A helical minibinder against a DUF4158 domain-containing protein

The starting design was a 94-residue minibinder that laid its first and fourth helices against a largely hydrophobic patch on its target, a DUF4158 domain-containing protein from Hyphomicrobiales. All structures and outcomes here were predicted by computer, and no binding was measured.

Target sequence: MGLRVSLEALTGEWSLSFADIDFLNVKAAGSRLGLAVQLKFFAAYGYFCAAAEAPDEAVSYLAEQLGV

Starting binder: SRREVRRQIFYHATAAATGLVVLEAEGDAAVFDEAADEFLDYMARYGDPESRPMRRFRRALARLRRRYARGERMDEEIREIREALREIAREAAQ

The predicted pose of the binder on its target:
Amino acid sequence: MGLRVSLEALTGEWSLSFADIDFLNVKAAGSRLGLAVQLKFFAAYGYFCAAAEAPDEAVSYLAEQLGV
Amino acid sequence: SRREVRRQIFYHATAAATGLVVLEAEGDAAVFDEAADEFLDYMARYGDPESRPMRRFRRALARLRRRYARGERMDEEIREIREALREIAREAAQ
Repeated sequence: MGLRVSLEALTGEWSLSFADIDFLNVKAAGSRLGLAVQLKFFAAYGYFCAAAEAPDEAVSYLAEQLGV
Repeated sequence: SRREVRRQIFYHATAAATGLVVLEAEGDAAVFDEAADEFLDYMARYGDPESRPMRRFRRALARLRRRYARGERMDEEIREIREALREIAREAAQ
């Protein structure tokens, strides 16, 4: 049931900035992916996602950016 | 600065929302509980702790904590907290 994300949206809205990375780096490594998902989900949609709503493509893209 | 305060509020709200997902998916409130306390502390020091969404957040948080201790479902409280966090985060992001 998760939202779908186009390739254009991935690079345009789901890329981590330096400020995002600075924020994530002060958090425990195990929390970073979940934090990144919420951070970018909110930037894209204007609300925080529930557990079932995270777009699979975006989660994978963020995981790749974080090296996880 | 005022911009830095807004950015920190946004990040604290995001951390609390992340903890809610962990609570929903895994049934473990520890991540949420810590993030909620840090959020409340930050808002008390630097934000507007008595705004309408903050009052809703605190009321729903109290109910959530009681239900969690009792092993009860918390679906409504989770939705209310997520909505309060959305309002606070939206305001901080302006």

Along binder helix 1, Phe10, Tyr11, Thr14 and Thr18 covered a helical surface that included the target's Phe23, Leu35, Gln38, Leu39 and Phe42. From helix 4, Arg82, Leu85, Arg86 and Ala89 met the target's Phe42 and the loop around its Phe48. Each new design was made from, and compared with, the best one so far, called the template.

1. The first design had lysine in place of Arg90, a helix 4 residue that only grazed the target's Phe42. It came out level in the prediction and was not kept. Lysine made the same marginal contact, so the two long, positive side chains seemed interchangeable here.

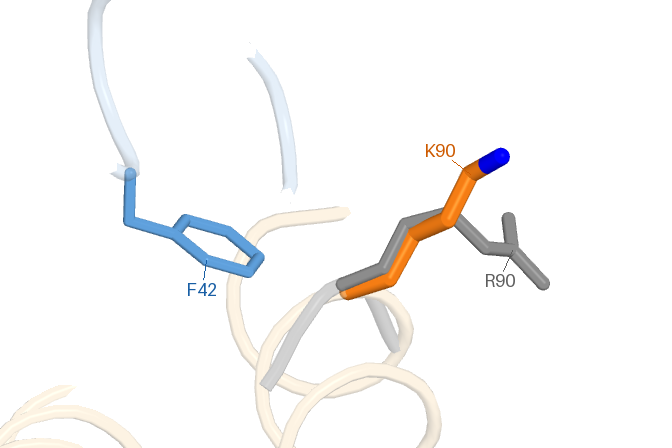
Lysine (orange) in place of Arg90 (gray), with the target's Phe42 (blue). The close-ups each come from a single predicted structure, whose polar contacts are dashed; a bond that most other predictions lack is treated as absent in the text.

2. Valine went in place of Ile88, on helix 4, which had no consistent contact with the target. The prediction was essentially unchanged, and the template stayed. Valine also stood clear of the target, which probably explains why losing a methyl group mattered so little.

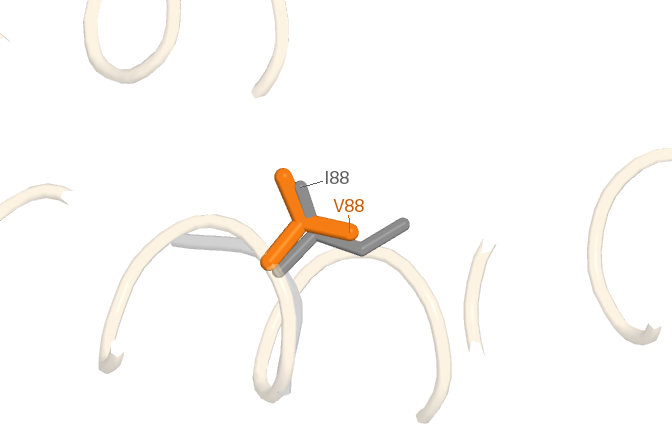
Valine in place of Ile88, with no target residue near enough to show.

3. Tyrosine was put in place of Phe10, whose ring projected from helix 1 onto the target's Leu39 and Phe42. This design came out ahead in the prediction and became the template. The ring kept both neighbours and added a hydrogen bond to the Leu39 backbone, so the hydroxyl probably anchored it without sacrificing its packing. Binder Tyr11 also gained contacts with target Ala19 and Asp20, while binder Arg82 and Leu85 drew away from target Phe48.

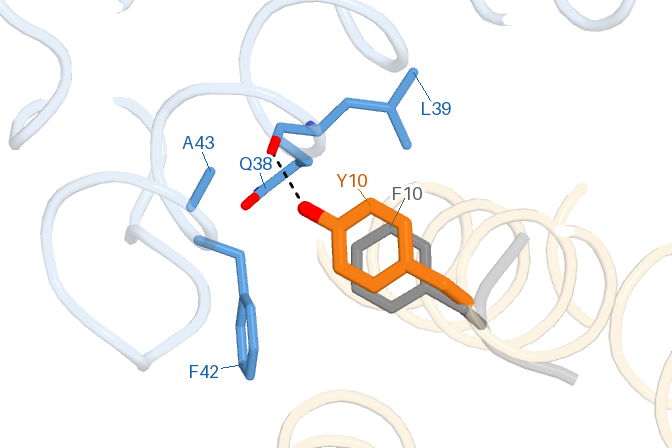
Tyrosine in place of Phe10, with target Gln38, Leu39, Phe42 and Ala43.

4. This design combined valine in place of Tyr11 with tyrosine in place of Arg86. Tyr11 had lain against target Ala19, Asp20, Phe23 and Leu39, hydrogen bonding to Ala19 and Asp20, while Arg86 had rested on target Phe42, Tyr47 and Phe48. The pair came out far behind in the prediction and was dropped. No reliable placement of the binder emerged, leaving no contacts to tell the replacements apart.

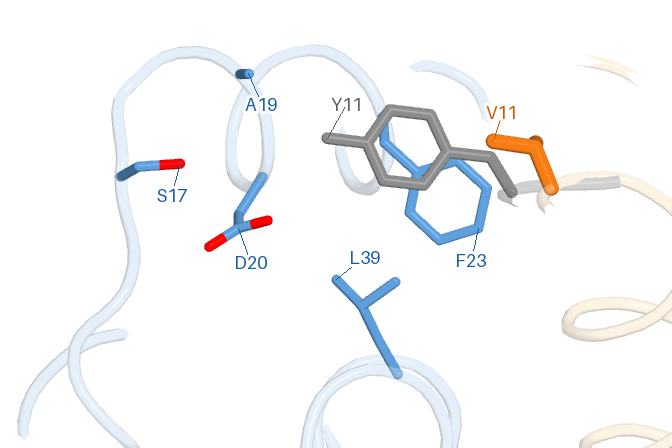
Valine in place of Tyr11, with target Ala19, Asp20, Phe23 and Leu39.

5. Tyrosine in place of Arg86 was then tried alone, removing the arginine from target Phe42, Tyr47 and Phe48. The prediction put it about even with the template, which was retained. Tyrosine held only Phe42 of that group. Its tolerance here suggested that the previous failure arose mainly from losing the ring and hydroxyl of binder Tyr11.

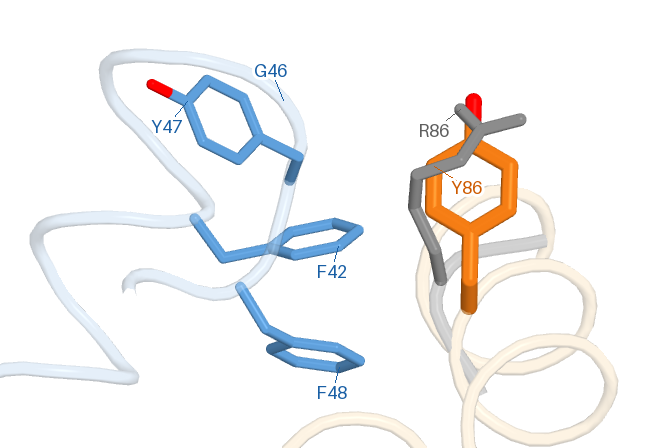
Tyrosine in place of Arg86, with target Phe42, Gly46, Tyr47 and Phe48.

6. On helix 2, tryptophan went in place of Ala35, which had made no lasting contact with the target. The design came out far ahead in the prediction and took over as template. The indole reached target Lys27, Ser31 and Leu35, and binder His12 now met target Phe23. The large ring probably bridged a gap that alanine could not, offering a flat surface to the leucine and the lysine's hydrocarbon stem.

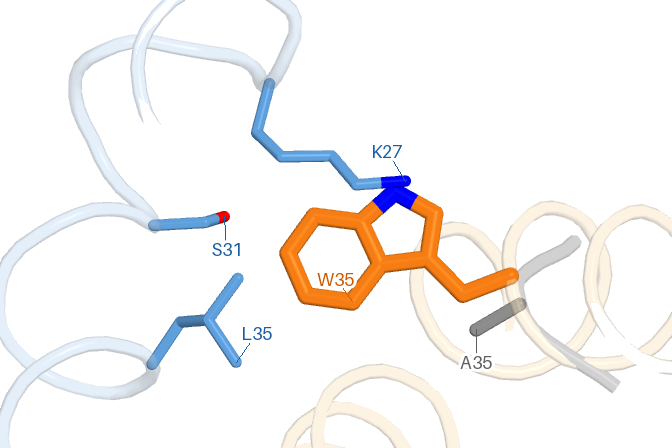
Tryptophan in place of Ala35, with target Lys27, Ser31 and Leu35.

7. Leucine was tried in place of Val21, a helix 1 residue that brushed target Gln38 and Cys49. It came out neither ahead nor behind, so valine stayed. The longer side chain also approached target Ala50 and Ala51, but all its contacts were glancing, apparently too light to matter.

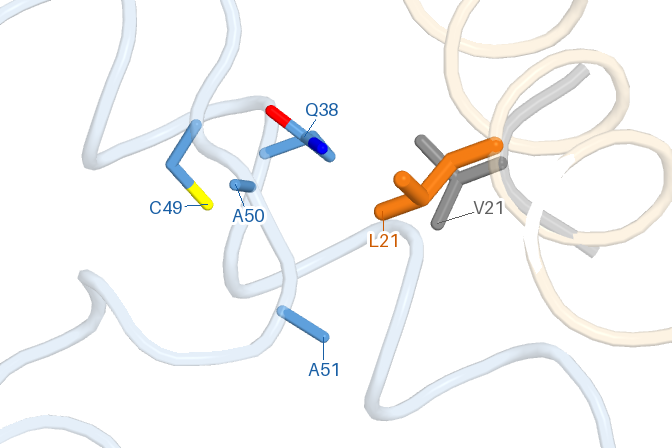
Leucine in place of Val21, with target Gln38, Cys49, Ala50 and Ala51.

8. Isoleucine in place of Trp35 was paired with leucine in place of Arg86. The tryptophan had covered target Lys27, Ser31 and Leu35, and the arginine target Phe42, Tyr47 and Phe48. In the prediction this design fell far behind, and it was discarded. It gave no dependable bound arrangement. Loss of the indole's reach was the likelier cause, although neither replacement was tested alone.

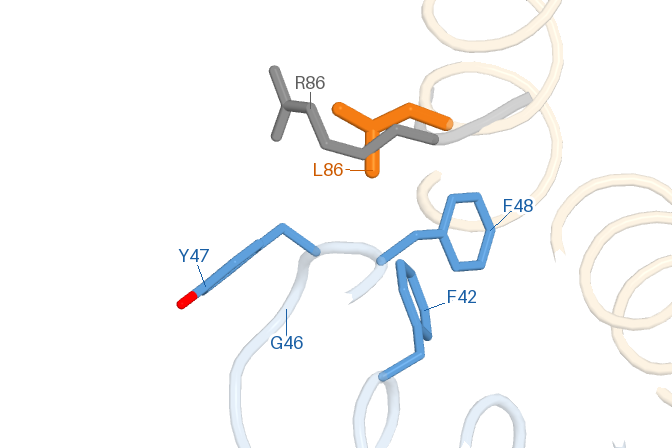
Leucine in place of Arg86, with target Phe42, Gly46, Tyr47 and Phe48.

9. Helix 1 received valine in place of Thr14 and glycine in place of Ala17. Thr14 had sat among target Leu35, Gln38, Leu39 and Phe48, and Ala17 against Phe48. Together they came out ahead in the prediction, and both were carried forward. Val14 contacted target Gln38, Leu39, Phe42 and Phe48, while Gly17 only skimmed Phe48, a ring that now met binder Arg82 instead of Arg86. Exchanging a hydroxyl for a methyl plausibly suited this oily pocket, but the glycine may also have contributed by making room.

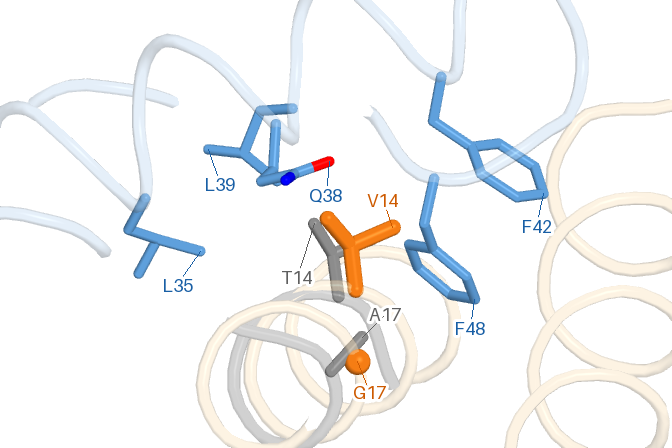
Valine in place of Thr14 and glycine in place of Ala17, with target Leu35, Gln38, Leu39, Phe42 and Phe48.

10. Histidine went in place of Thr18, which had touched target Leu35 and Gln38, and alanine in place of Val21, which had lain loosely by target Gln38, Phe48 and Cys49. The predicted result was a draw, leaving the template unchanged. His18 added target Gly34 to its neighbours and Ala21 remained peripheral, suggesting some latitude at this end of the helix.

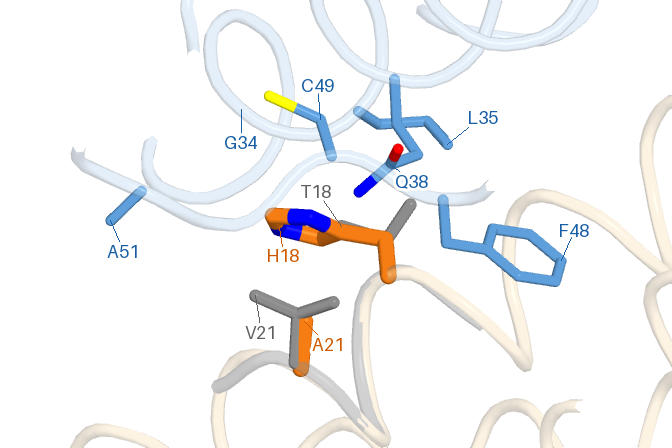
Histidine in place of Thr18 and alanine in place of Val21, with target Gly34, Leu35, Gln38 and Cys49.

11. Alanine was put in place of Val14, which occupied the pocket formed by target Gln38, Leu39, Phe42 and Phe48. It came out far behind in the prediction. Alanine reached only Leu39, and binder Arg82 and Leu85 lost target Phe48 as well. A lone methyl probably left the pocket underfilled.

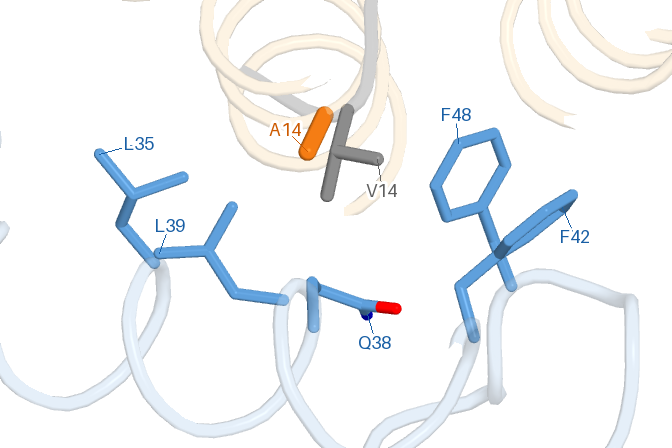
Alanine in place of Val14, with target Gln38, Leu39, Phe42 and Phe48.

12. The next design had glutamate in place of Val14, in the same pocket of the unchanged template. The prediction placed it far behind. Glutamate still reached target Leu39, Phe42 and Phe48, so contact alone was evidently insufficient. The likely cost was burying a negative charge among hydrophobic side chains.

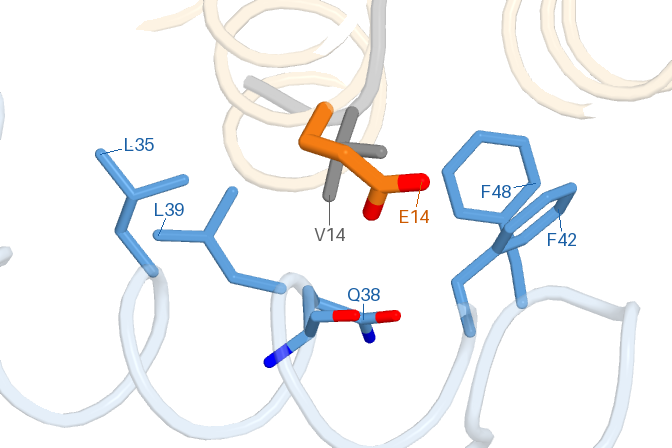
Glutamate in place of Val14, with target Gln38, Leu39, Phe42 and Phe48.

13. Isoleucine went in place of Tyr11, which had spanned target Ala19, Asp20, Phe23 and Leu39 and hydrogen bonded to the backbone and side chain of Asp20. This design came out far behind, and tyrosine stayed. Isoleucine retained only Phe23 and Leu39, while binder His12 and Ala15 lost target Phe23. A new salt bridge from binder Arg7 to target Asp20 apparently could not make up for tyrosine's reach and hydrogen bonds.

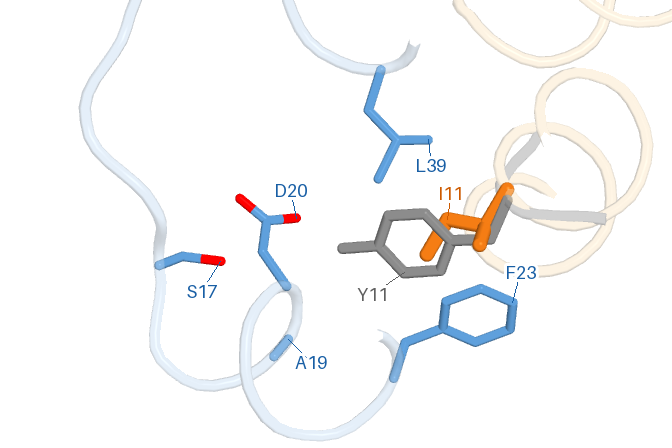
Isoleucine in place of Tyr11, with target Ala19, Asp20, Phe23 and Leu39.

14. Asparagine was tried in place of Ala15, whose methyl on helix 1 nestled against target Phe23 and Leu35. It came out behind in the prediction and was set aside. Asparagine kept both contacts, but binder Trp35 lost target Leu35. The larger, polar group may have disturbed a snug hydrophobic junction.

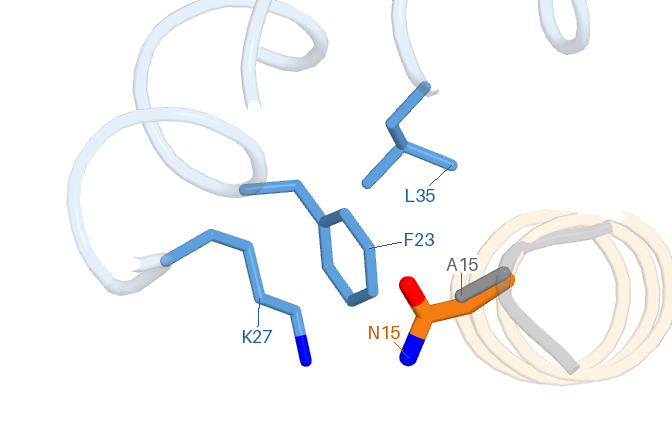
Asparagine in place of Ala15, with target Phe23, Lys27 and Leu35.

15. Leucine in place of Ala15 presented a hydrophobic side chain to the same target residues, Phe23 and Leu35. The design finished behind the template in the prediction. Leucine held both and also reached target Lys27, but binder Trp35 lost that lysine and binder His12 lost target Phe23. Since polar and nonpolar replacements both fell short, size was the likely problem, and alanine remained.

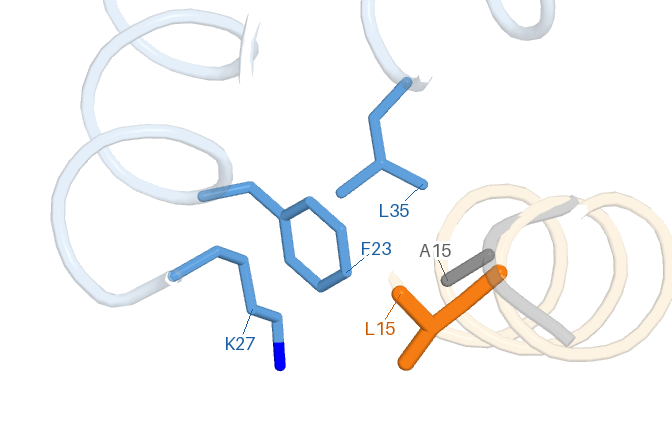
Leucine in place of Ala15, with target Phe23, Lys27 and Leu35.

16. Helix 4 took isoleucine in place of Leu85 and lysine in place of Arg86. Leu85 had leaned on target Phe48, while Arg86 had met target Phe42 and Tyr47 and hydrogen bonded to the target's Gly46 backbone. The design came out roughly level and was not adopted. Ile85 kept Phe48, and Lys86 lay along all these aromatic rings without the hydrogen bond, suggesting that similar side chains could serve equally well.

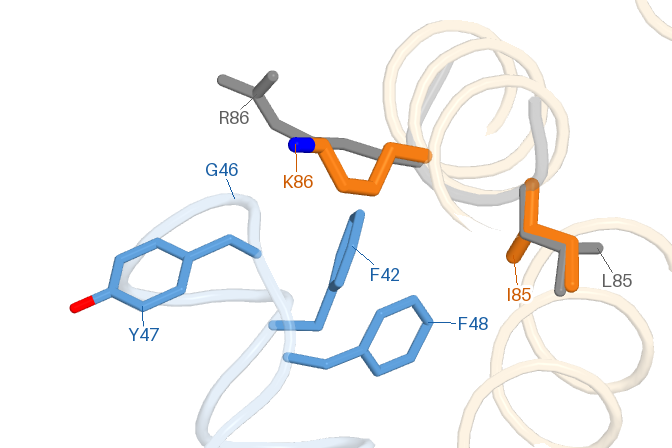
Isoleucine in place of Leu85 and lysine in place of Arg86, with target Phe42, Gly46, Tyr47 and Phe48.

17. Histidine in place of Thr18, beside target Leu35 and Gln38, was combined with tryptophan in place of Leu85, beside target Phe48. The prediction left the pair far behind, and neither was kept. His18 added target Gly34 and a hydrogen bond to Gln38, and Trp85 still met Phe48, so the contacts did not explain the drop. Because His18 had been tolerated in design 10, albeit alongside Ala21, tryptophan's bulk was the stronger suspect.

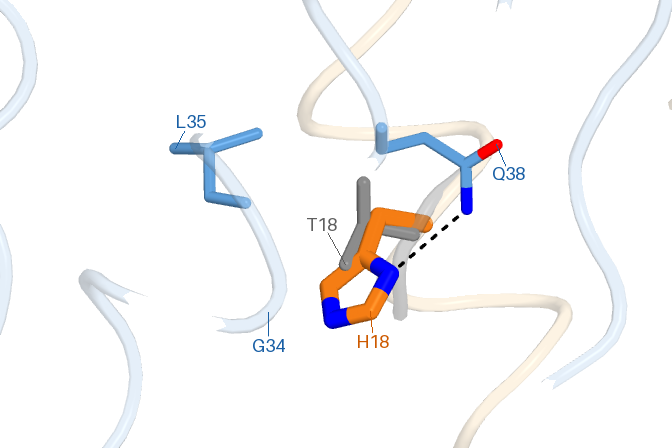
Histidine in place of Thr18, with target Gly34, Leu35 and Gln38.

18. Valine went in place of Thr18, which had contacted target Leu35 and Gln38, and threonine in place of Arg82, which had lain against target Phe48. This combination came out far behind in the prediction and was dropped. Val18 kept the same neighbours, whereas Thr82 scarcely reached Phe48. Losing arginine's long stem may have exposed that ring, but the missing hydroxyl at binder position 18 could also have mattered.

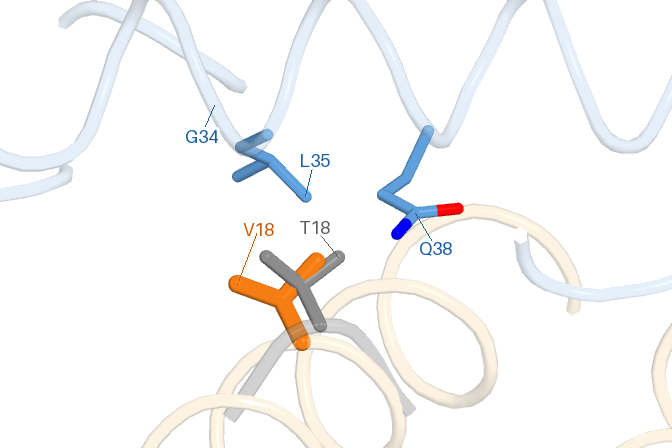
Valine in place of Thr18, with target Gly34, Leu35 and Gln38.

19. Glycine was put in place of Leu85, removing a side chain that had rested on target Phe48. In the prediction it came out behind, and the template stood. Glycine made no persistent contact with the target, probably leaving Phe48 less covered, and its flexibility may also have loosened helix 4.

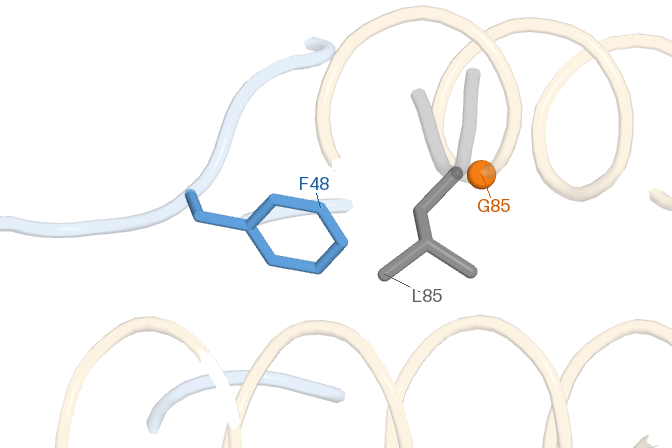
Glycine in place of Leu85, with target Phe48.

The best overall was design 9, which carried Tyr10, Val14, Gly17 and Trp35. It came out far ahead of the starting design in the prediction, and its interface was modelled with confidence.

Final binder: SRREVRRQIYYHAVAAGTGLVVLEAEGDAAVFDEWADEFLDYMARYGDPESRPMRRFRRALARLRRRYARGERMDEEIREIREALREIAREAAQ

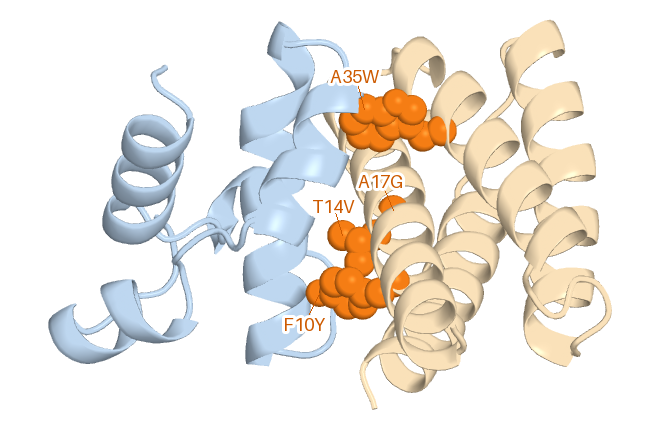
The final complex, with the target pale blue, the binder pale orange and the side chains that differ from the start as orange spheres.

Against this target, the predictions favored a binder whose first helix fitted closely into the hydrophobic surface and hydrogen bonded along its rim. That meant tyrosine at binder position 10, bonded in the final model to the backbone of target Leu39 and Ala43, and tyrosine at 11, spanning target Phe23 and Asp20. Position 14 did best with valine, in a design that also had glycine at 17, and position 15 with a small alanine. On helix 2, a large aromatic at 35 extended the interface to target Lys27, Ser31 and Leu35, beside a salt bridge from binder Glu38 to that lysine.

On helix 4, the predictions favored keeping target Phe42 and Phe48 covered, with a medium aliphatic side chain at binder position 85 and long ones at 86 and possibly 82. Positions 21, 88 and 90 tolerated conservative replacements without gain. The changes to avoid were a cavity or a negative charge at 14, a shorter aliphatic residue at 11, extra bulk at 15, glycine at 85, and probably tryptophan at 85 or loss of the ring at 35.